The target is a putative bacterial acetyltransferase.

Target sequence: MKIVAFDPRRHHRAGFACGHDGLDEYLRRYASQSLRNHLARVYVAEDGDARVLGYYTLSAASLGHDEFPEPMARRLPKYPVPAVLIGRMASDRQARESGLRIGSRLLIHALKQAIRAADTIGVQCVIVDSKPEAVAFYRRFGFIPLTEDGLKLYLPIATVKTLDHQHETVEPA

Starting binder sequence: MKKMTFEEFLEAAREEAGDKLYEKLKKNKKVKKMSDEQLKELYENFKDKKKEFDEEEEDEEILLIIFSVTFHKFLKKN

This is the structural model for those sequences.
Amino acid sequence: MKIVAFDPRRHHRAGFACGHDGLDEYLRRYASQSLRNHLARVYVAEDGDARVLGYYTLSAASLGHDEFPEPMARRLPKYPVPAVLIGRMASDRQARESGLRIGSRLLIHALKQAIRAADTIGVQCVIVDSKPEAVAFYRRFGFIPLTEDGLKLYLPIATVKTLDHQHETVEPA
Amino acid sequence: MKKMTFEEFLEAAREEAGDKLYEKLKKNKKVKKMSDEQLKELYENFKDKKKEFDEEEEDEEILLIIFSVTFHKFLKKN
Repeated sequence: MKIVAFDPRRHHRAGFACGHDGLDEYLRRYASQSLRNHLARVYVAEDGDARVLGYYTLSAASLGHDEFPEPMARRLPKYPVPAVLIGRMASDRQARESGLRIGSRLLIHALKQAIRAADTIGVQCVIVDSKPEAVAFYRRFGFIPLTEDGLKLYLPIATVKTLDHQHETVEPA
Repeated sequence: MKKMTFEEFLEAAREEAGDKLYEKLKKNKKVKKMSDEQLKELYENFKDKKKEFDEEEEDEEILLIIFSVTFHKFLKKN
């Protein structure tokens, strides 16, 4: 299994079924248009026959002051906070049942892409819009609820780059 | 509960995740201040996280990310 950029001419997506019709429909009908229109990057986990086992989307985003809970918002700048959005993430049901850990592999790959973006432009955090059943999954990777319903979560780039805090980094008093 | 010396920790990290992780850990001041018990716990947490992802993962950049998330959580708890 490899994770590569989605190629609509090569990848086989007709049989993809993750259990959520909207996510299935996106891959089959809208992912190509999203790429052409620069609305998102799409990455897929593929098997040896270029069949899609899972995918995620990655796009630029910003978070306004009003998108944070009141205590958190008081500590943030009043201008938009730059972010990278994992807008969609899905894995094929048969692939999950075969014991493949597609979700974890897709998430870590997405974080790798976000770190690369952060090396070029300002990116403070990665955000996800989660289904209720996936919240625990993101929490295991250090994502923190951003909204009160707990379904939008974020992960600071600093968390993903913790090893790069190698000097005696004095938190300013 | 087992312990790891700093040198054992570095070599275990190199074997598991490659030279990039080794070099970053070798010069990291917070890691240098950890007790042998903390180093063992951190290493085991990393192995558990890698196993959740893919026990056979060999991409050094991916393994650095897995370790970084593990390390951040470890520092926050300790």

All structures and binding outcomes here are computed predictions, and none comes from an experiment.

In the starting binder, which is the first baseline, I65 lies against the target's I108, L111, K112, I115 and V160. Is I to K at position 65 predicted to improve binding, or is it a liability?

It's a severe liability in the prediction. The mutant cannot be placed on the target with any confidence, so its contacts are unknown. Pushing a charge into this largely hydrophobic patch is probably too costly.

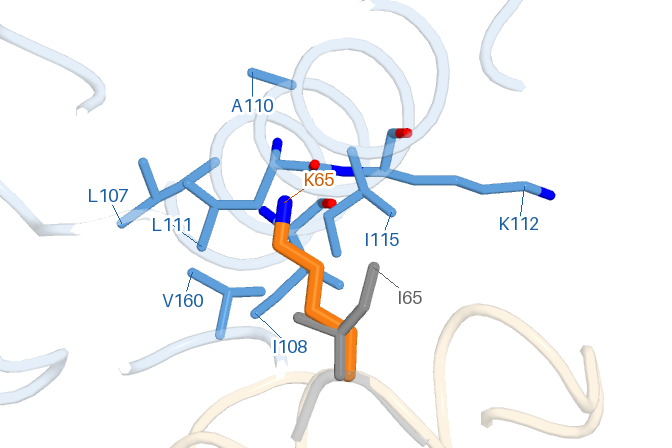
I to K at position 65 is overlaid on the baseline pose, with the old side chain gray, the new one orange, and target residues including I108, L111 and I115 blue. Only one of the repeated predictions is pictured each time, with dashes for its possible hydrogen bonds; the discussion ignores those that don't recur across predictions.

The binder's H72 rests on the target's T159 and T162. With H to N at position 72, does the mutant retain less predicted affinity than the baseline?

No, it retains about the same, and H72 stays. N72 touches both threonines and adds a hydrogen bond to T162, which suggests that either polar side chain suits this spot.

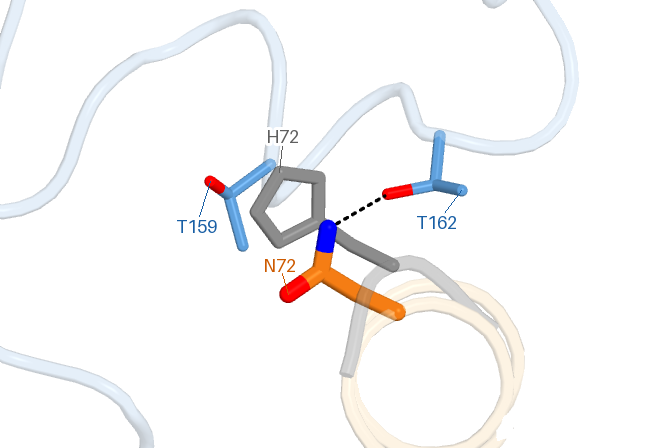
H to N at position 72 is shown beside target T159 and T162.

E57, in a binder loop, forms a salt bridge with the target's R105. Is E to Y at position 57 going to make the modelled binding worse?

No, it comes out about equal, and the baseline stands. Y57 lies against R105, and this aromatic contact may make up for the lost charge pair.

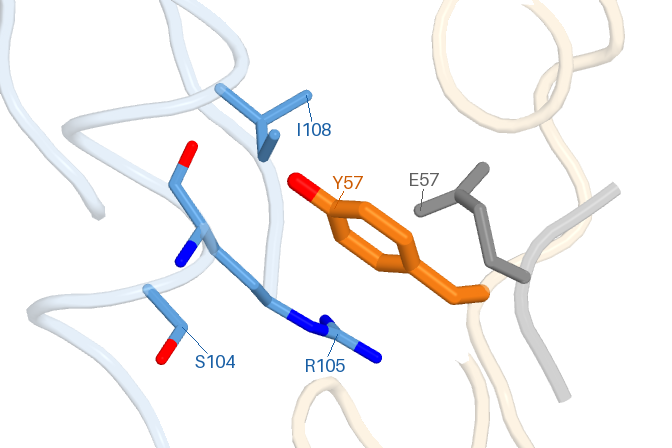
E to Y at position 57 is shown with target S104, R105 and I108.

K27, in the binder's second helix, only grazes the target's Q166. Is K to N at position 27 expected to increase affinity?

No; little change is expected, so K27 remains. N27 has no lasting contact with the target, and the binder's N28 loses its hydrogen bond to the backbone of target L163. Neither contact seems essential here.

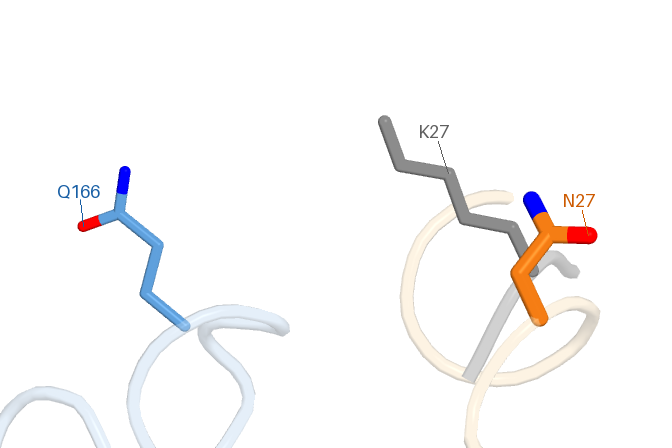
K to N at position 27 is shown near target Q166.

F71, in the binder's fifth helix, sits against the target's T162 and L163. Does F to H at position 71 improve predicted binding, or is it a liability?

It's a predicted liability, and F71 is kept. No reliable bound arrangement emerges for this mutant. A smaller, more polar ring is plausibly a poorer partner for the target's leucine.

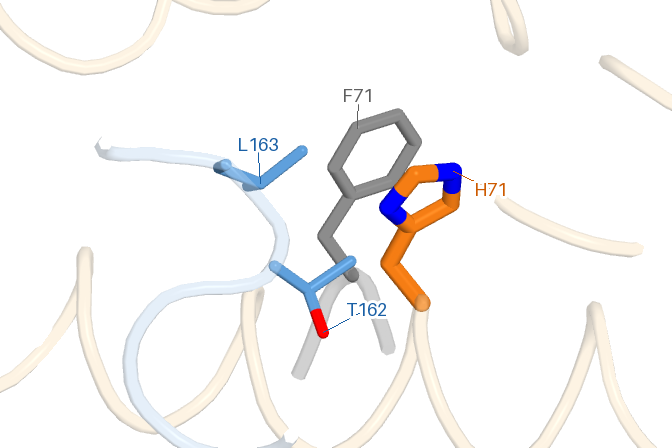
F to H at position 71 is shown with target T162 and L163.

K29, in the binder's third helix, leans on the target's H167. With K to G at position 29, does the mutant retain less computed affinity than the baseline?

No, it retains roughly as much, and the mutation is not carried forward. G29 merely brushes target E168, so the lysine's contact with this target loop appears to contribute little.

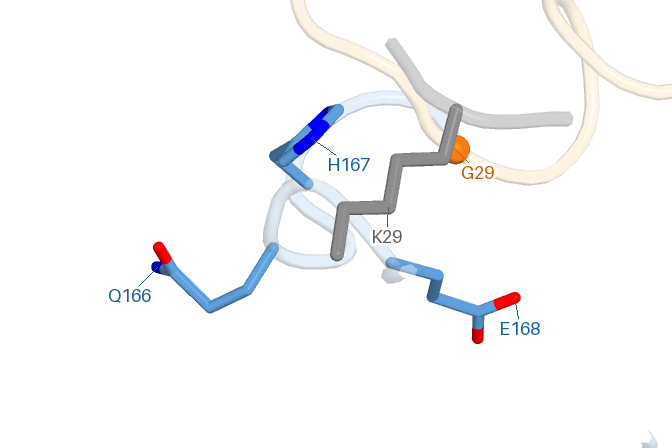
K to G at position 29 is shown alongside target Q166, H167 and E168.

S68, in the binder's fifth helix, touches the target's V160 and hydrogen bonds to its backbone. Is the mutant with S to N at position 68 predicted to bind worse?

No, it is predicted to bind better, and it becomes the baseline. N68 hydrogen bonds to the backbone of target V160, T162 and L163, and nestles against V160, K161 and L163. Its amide reaches farther than a serine hydroxyl and has separate donor and acceptor groups, which probably lets it satisfy several backbone groups near the end of a target helix. Elsewhere, binder K29 gains a backbone hydrogen bond to target Q166, while binder E57 and I65 let go of target R105 and V160, respectively.

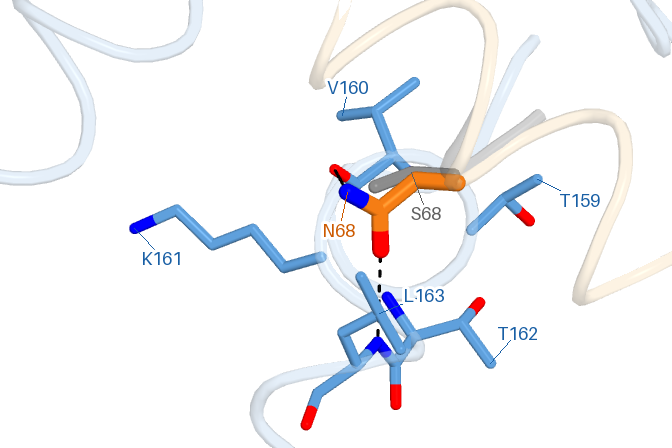
S to N at position 68 is shown with target residues T159 through L163.

K49, in the binder's fourth helix, hydrogen bonds to the backbone of the target's R140. Is K to F at position 49 expected to increase affinity?

Yes, an increase is expected, and F49 joins N68 in the baseline. The new ring settles against target F141, while binder K73 takes up a hydrogen bond to the R140 backbone. The aromatic contact likely helps to outweigh the losses, which are the links from binder E52, D54 and H72 to target R101, R105 and T162, respectively.

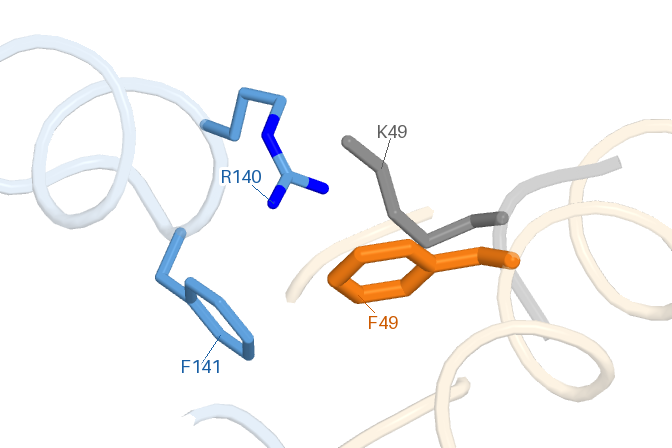
K to F at position 49 is shown beside target R140 and F141.

The binder's F53 now contacts the target's S104, I108 and F141, with a backbone hydrogen bond to R105. Does F to Y at position 53 improve modelled binding, or is it a liability?

It's a liability as modelled, so F53 stays. Y53 touches target S104, R105 and I108 but loses F141 and the hydrogen bond. Some polar contacts form elsewhere, while binder K24 and N28 lose their hold on the target's L163 and D164. The added hydroxyl may keep the ring from seating in a mostly nonpolar space.

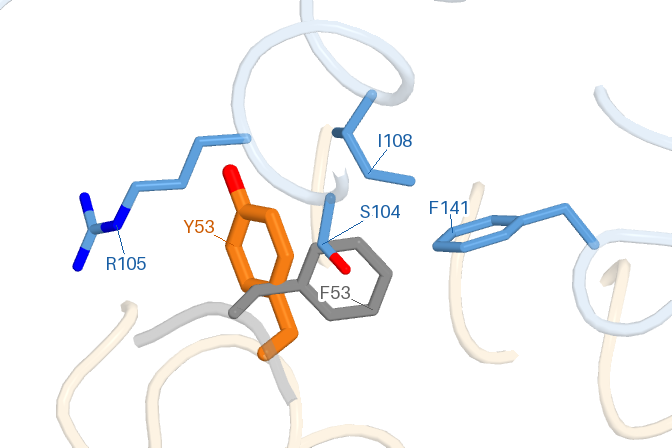
F to Y at position 53 is shown among target S104, R105, I108 and F141.

In the current baseline, the binder's K29 makes only glancing contact with the target's Q166. On this background, does K to G at position 29 leave the mutant with less predicted affinity?

No, it again retains about the same, and K29 remains. G29 also skims Q166, and binder D54 and H72 regain contact with target R105 and T162 to no clear effect. This side chain seems peripheral to the interface.

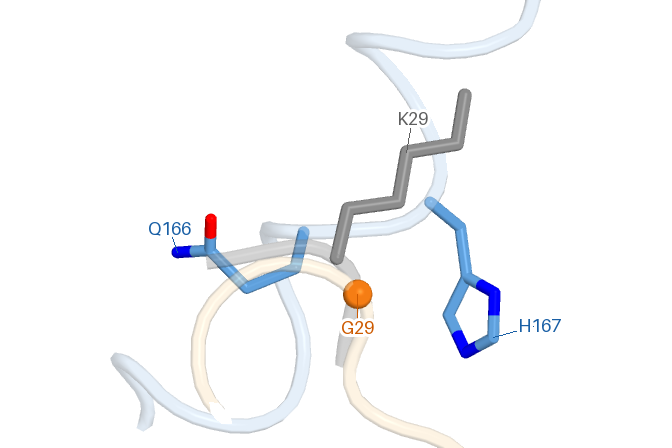
K to G at position 29 is shown near target Q166 and H167.

The binder's N68 hydrogen bonds to the target backbone at V160, T162 and L163. Is N to K at position 68 going to make the computed binding worse?

Yes, far worse, and N68 is kept. K68 still touches V160 and L163 but hydrogen bonds only to V160. Lysine probably cannot reproduce the amide's geometry, and it brings a charge into a snug, partly hydrophobic site.

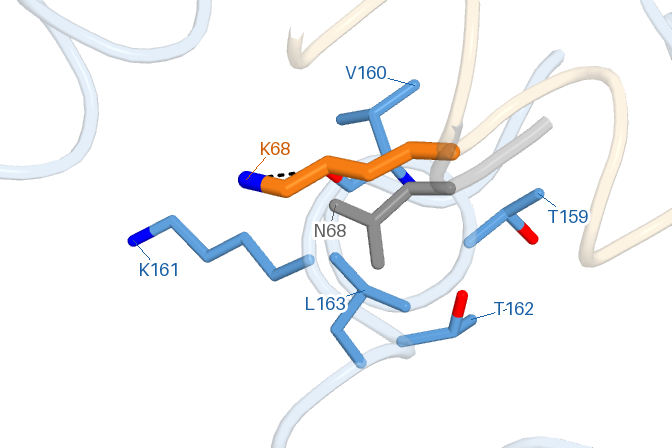
N to K at position 68 is shown with target residues T159 through L163.

D59, in a binder loop, forms a salt bridge with the target's K112. Is D to I at position 59 expected to increase affinity?

No; a decrease is expected, and D59 stays. I59 hardly reaches K112, and binder I66 comes away from target I108. The likely cause is the missing charge pair, which a hydrophobic side chain does little to replace.

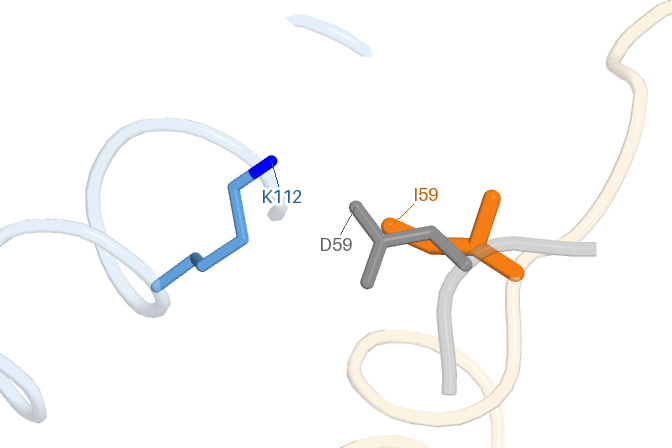
D to I at position 59 is shown beside target K112.

The ring of binder F53 lies among the target's S104, I108 and F141. Is F to E at position 53 predicted to improve binding, or is it a liability?

It's a predicted liability, and the baseline holds. E53 still touches S104 and F141, and adds a hydrogen bond to S104 and a salt bridge with target R140. However, both it and binder I65 lose target I108, and binder E52 gives up its own bridge to R140. The mutant seems to swap one charge pair for another while sacrificing hydrophobic contact.

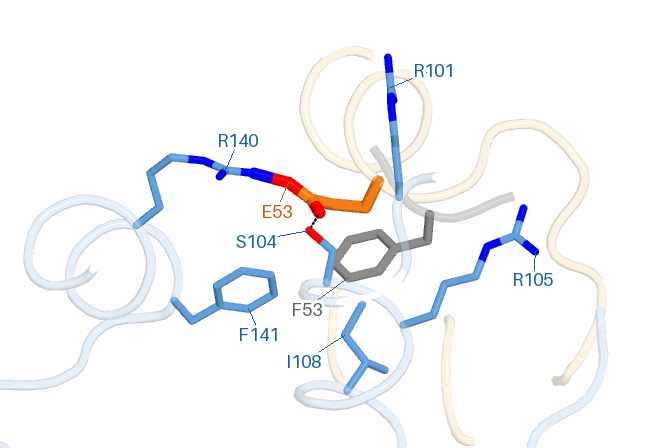
F to E at position 53 is shown with target residues including S104, I108, R140 and F141.

V69, in the binder's fifth helix, rests against the target's F141. With V to L at position 69, does the mutant retain less predicted affinity than the baseline?

No, it holds more, and L69 is carried forward with F49 and N68. L69 lightly touches target I108, L111, F141, L155, T159 and V160, and binder H72 returns to target T162. The longer side chain may fill a hydrophobic hollow more fully, though such light contacts do not firmly explain the gain.

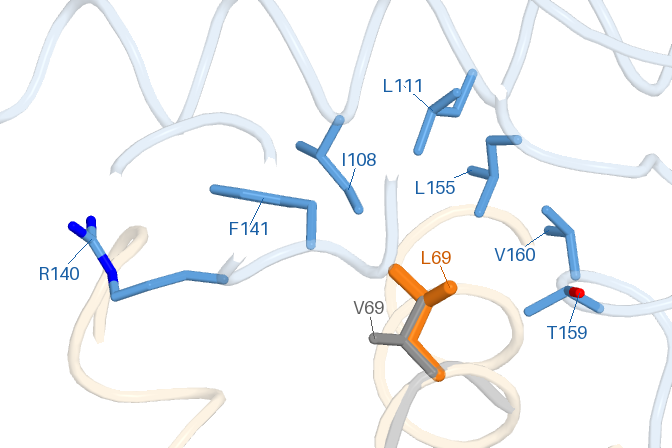
V to L at position 69 is shown among target residues including I108, L111, F141, L155 and V160.

In this baseline, binder N68 keeps its hydrogen bonds to the backbone of target V160, T162 and L163. Is the mutant with N to M at position 68 predicted to bind worse?

Yes, worse, so N68 remains. M68 lies against V160 and L163 without any of those bonds. Binder L69 presses closer to target F141 and V160, but binder K24, N28 and F71 lose contacts with target D164, L163 and T162, respectively. Nonpolar contact apparently cannot stand in for the amide's hydrogen bonds.

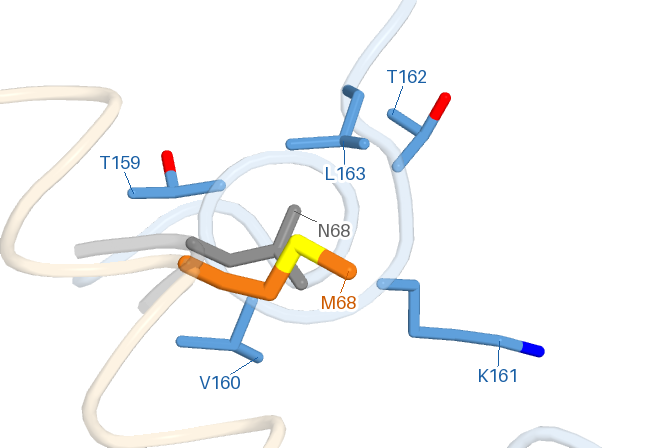
N to M at position 68 is shown with target residues T159 through L163.

K24, in the binder's second helix, lies along the target's L163 and forms a salt bridge with D164. Is K to Y at position 24 expected to increase affinity?

No; a large decrease is expected, and K24 is kept. The binder shifts on the target, and Y24 meets target T162 instead. Binder L25, N28 and F67 all lose contact with target L163. Replacing the charge pair with a bulky ring probably unsettles this whole cluster, beyond what new contacts from binder E61 and L69 can offset.

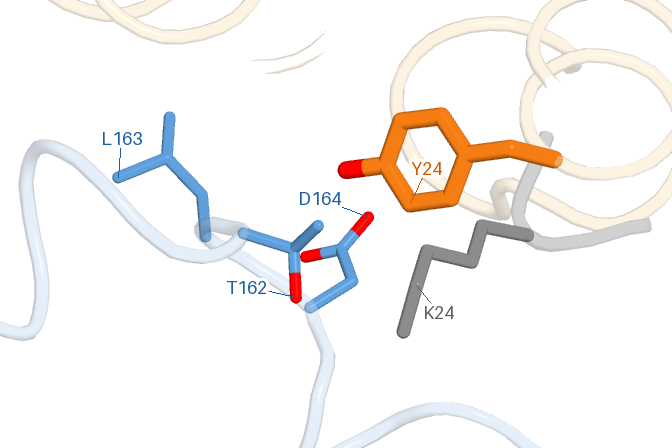
K to Y at position 24 is shown beside target T162, L163 and D164.

The best design overall combines K to F at position 49, S to N at position 68 and V to L at position 69. It is predicted to bind far better than the starting binder, and its interface is modelled with confidence.

Final binder sequence: MKKMTFEEFLEAAREEAGDKLYEKLKKNKKVKKMSDEQLKELYENFKDFKKEFDEEEEDEEILLIIFNLTFHKFLKKN

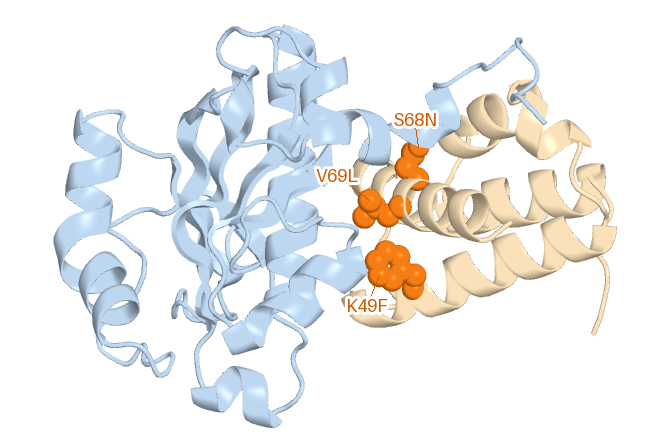
The whole final complex is shown with the target pale blue, the binder pale orange, and the side chains that differ from the start as orange spheres.

The predictions favor a binder that covers the target's hydrophobic surface around I108, L111, F141 and V160 with nonpolar side chains: isoleucine at position 65, leucine at 69, and phenylalanine at 49 and 53. Near target L163, they favor asparagine at binder position 68 to hydrogen bond to the backbone, with phenylalanine at 71 alongside. They also favor matched charges at the edges, with binder K24 facing target D164 and binder D59 facing target K112. Binder positions 27, 29, 57 and 72 tolerate the mutations tried.

The predictions argue against lysine at binder positions 65 and 68, more polar replacements for the rings at 53 and 71, trading the amide at 68 for a hydrophobic chain, and giving up the salt bridges at 24 and 59.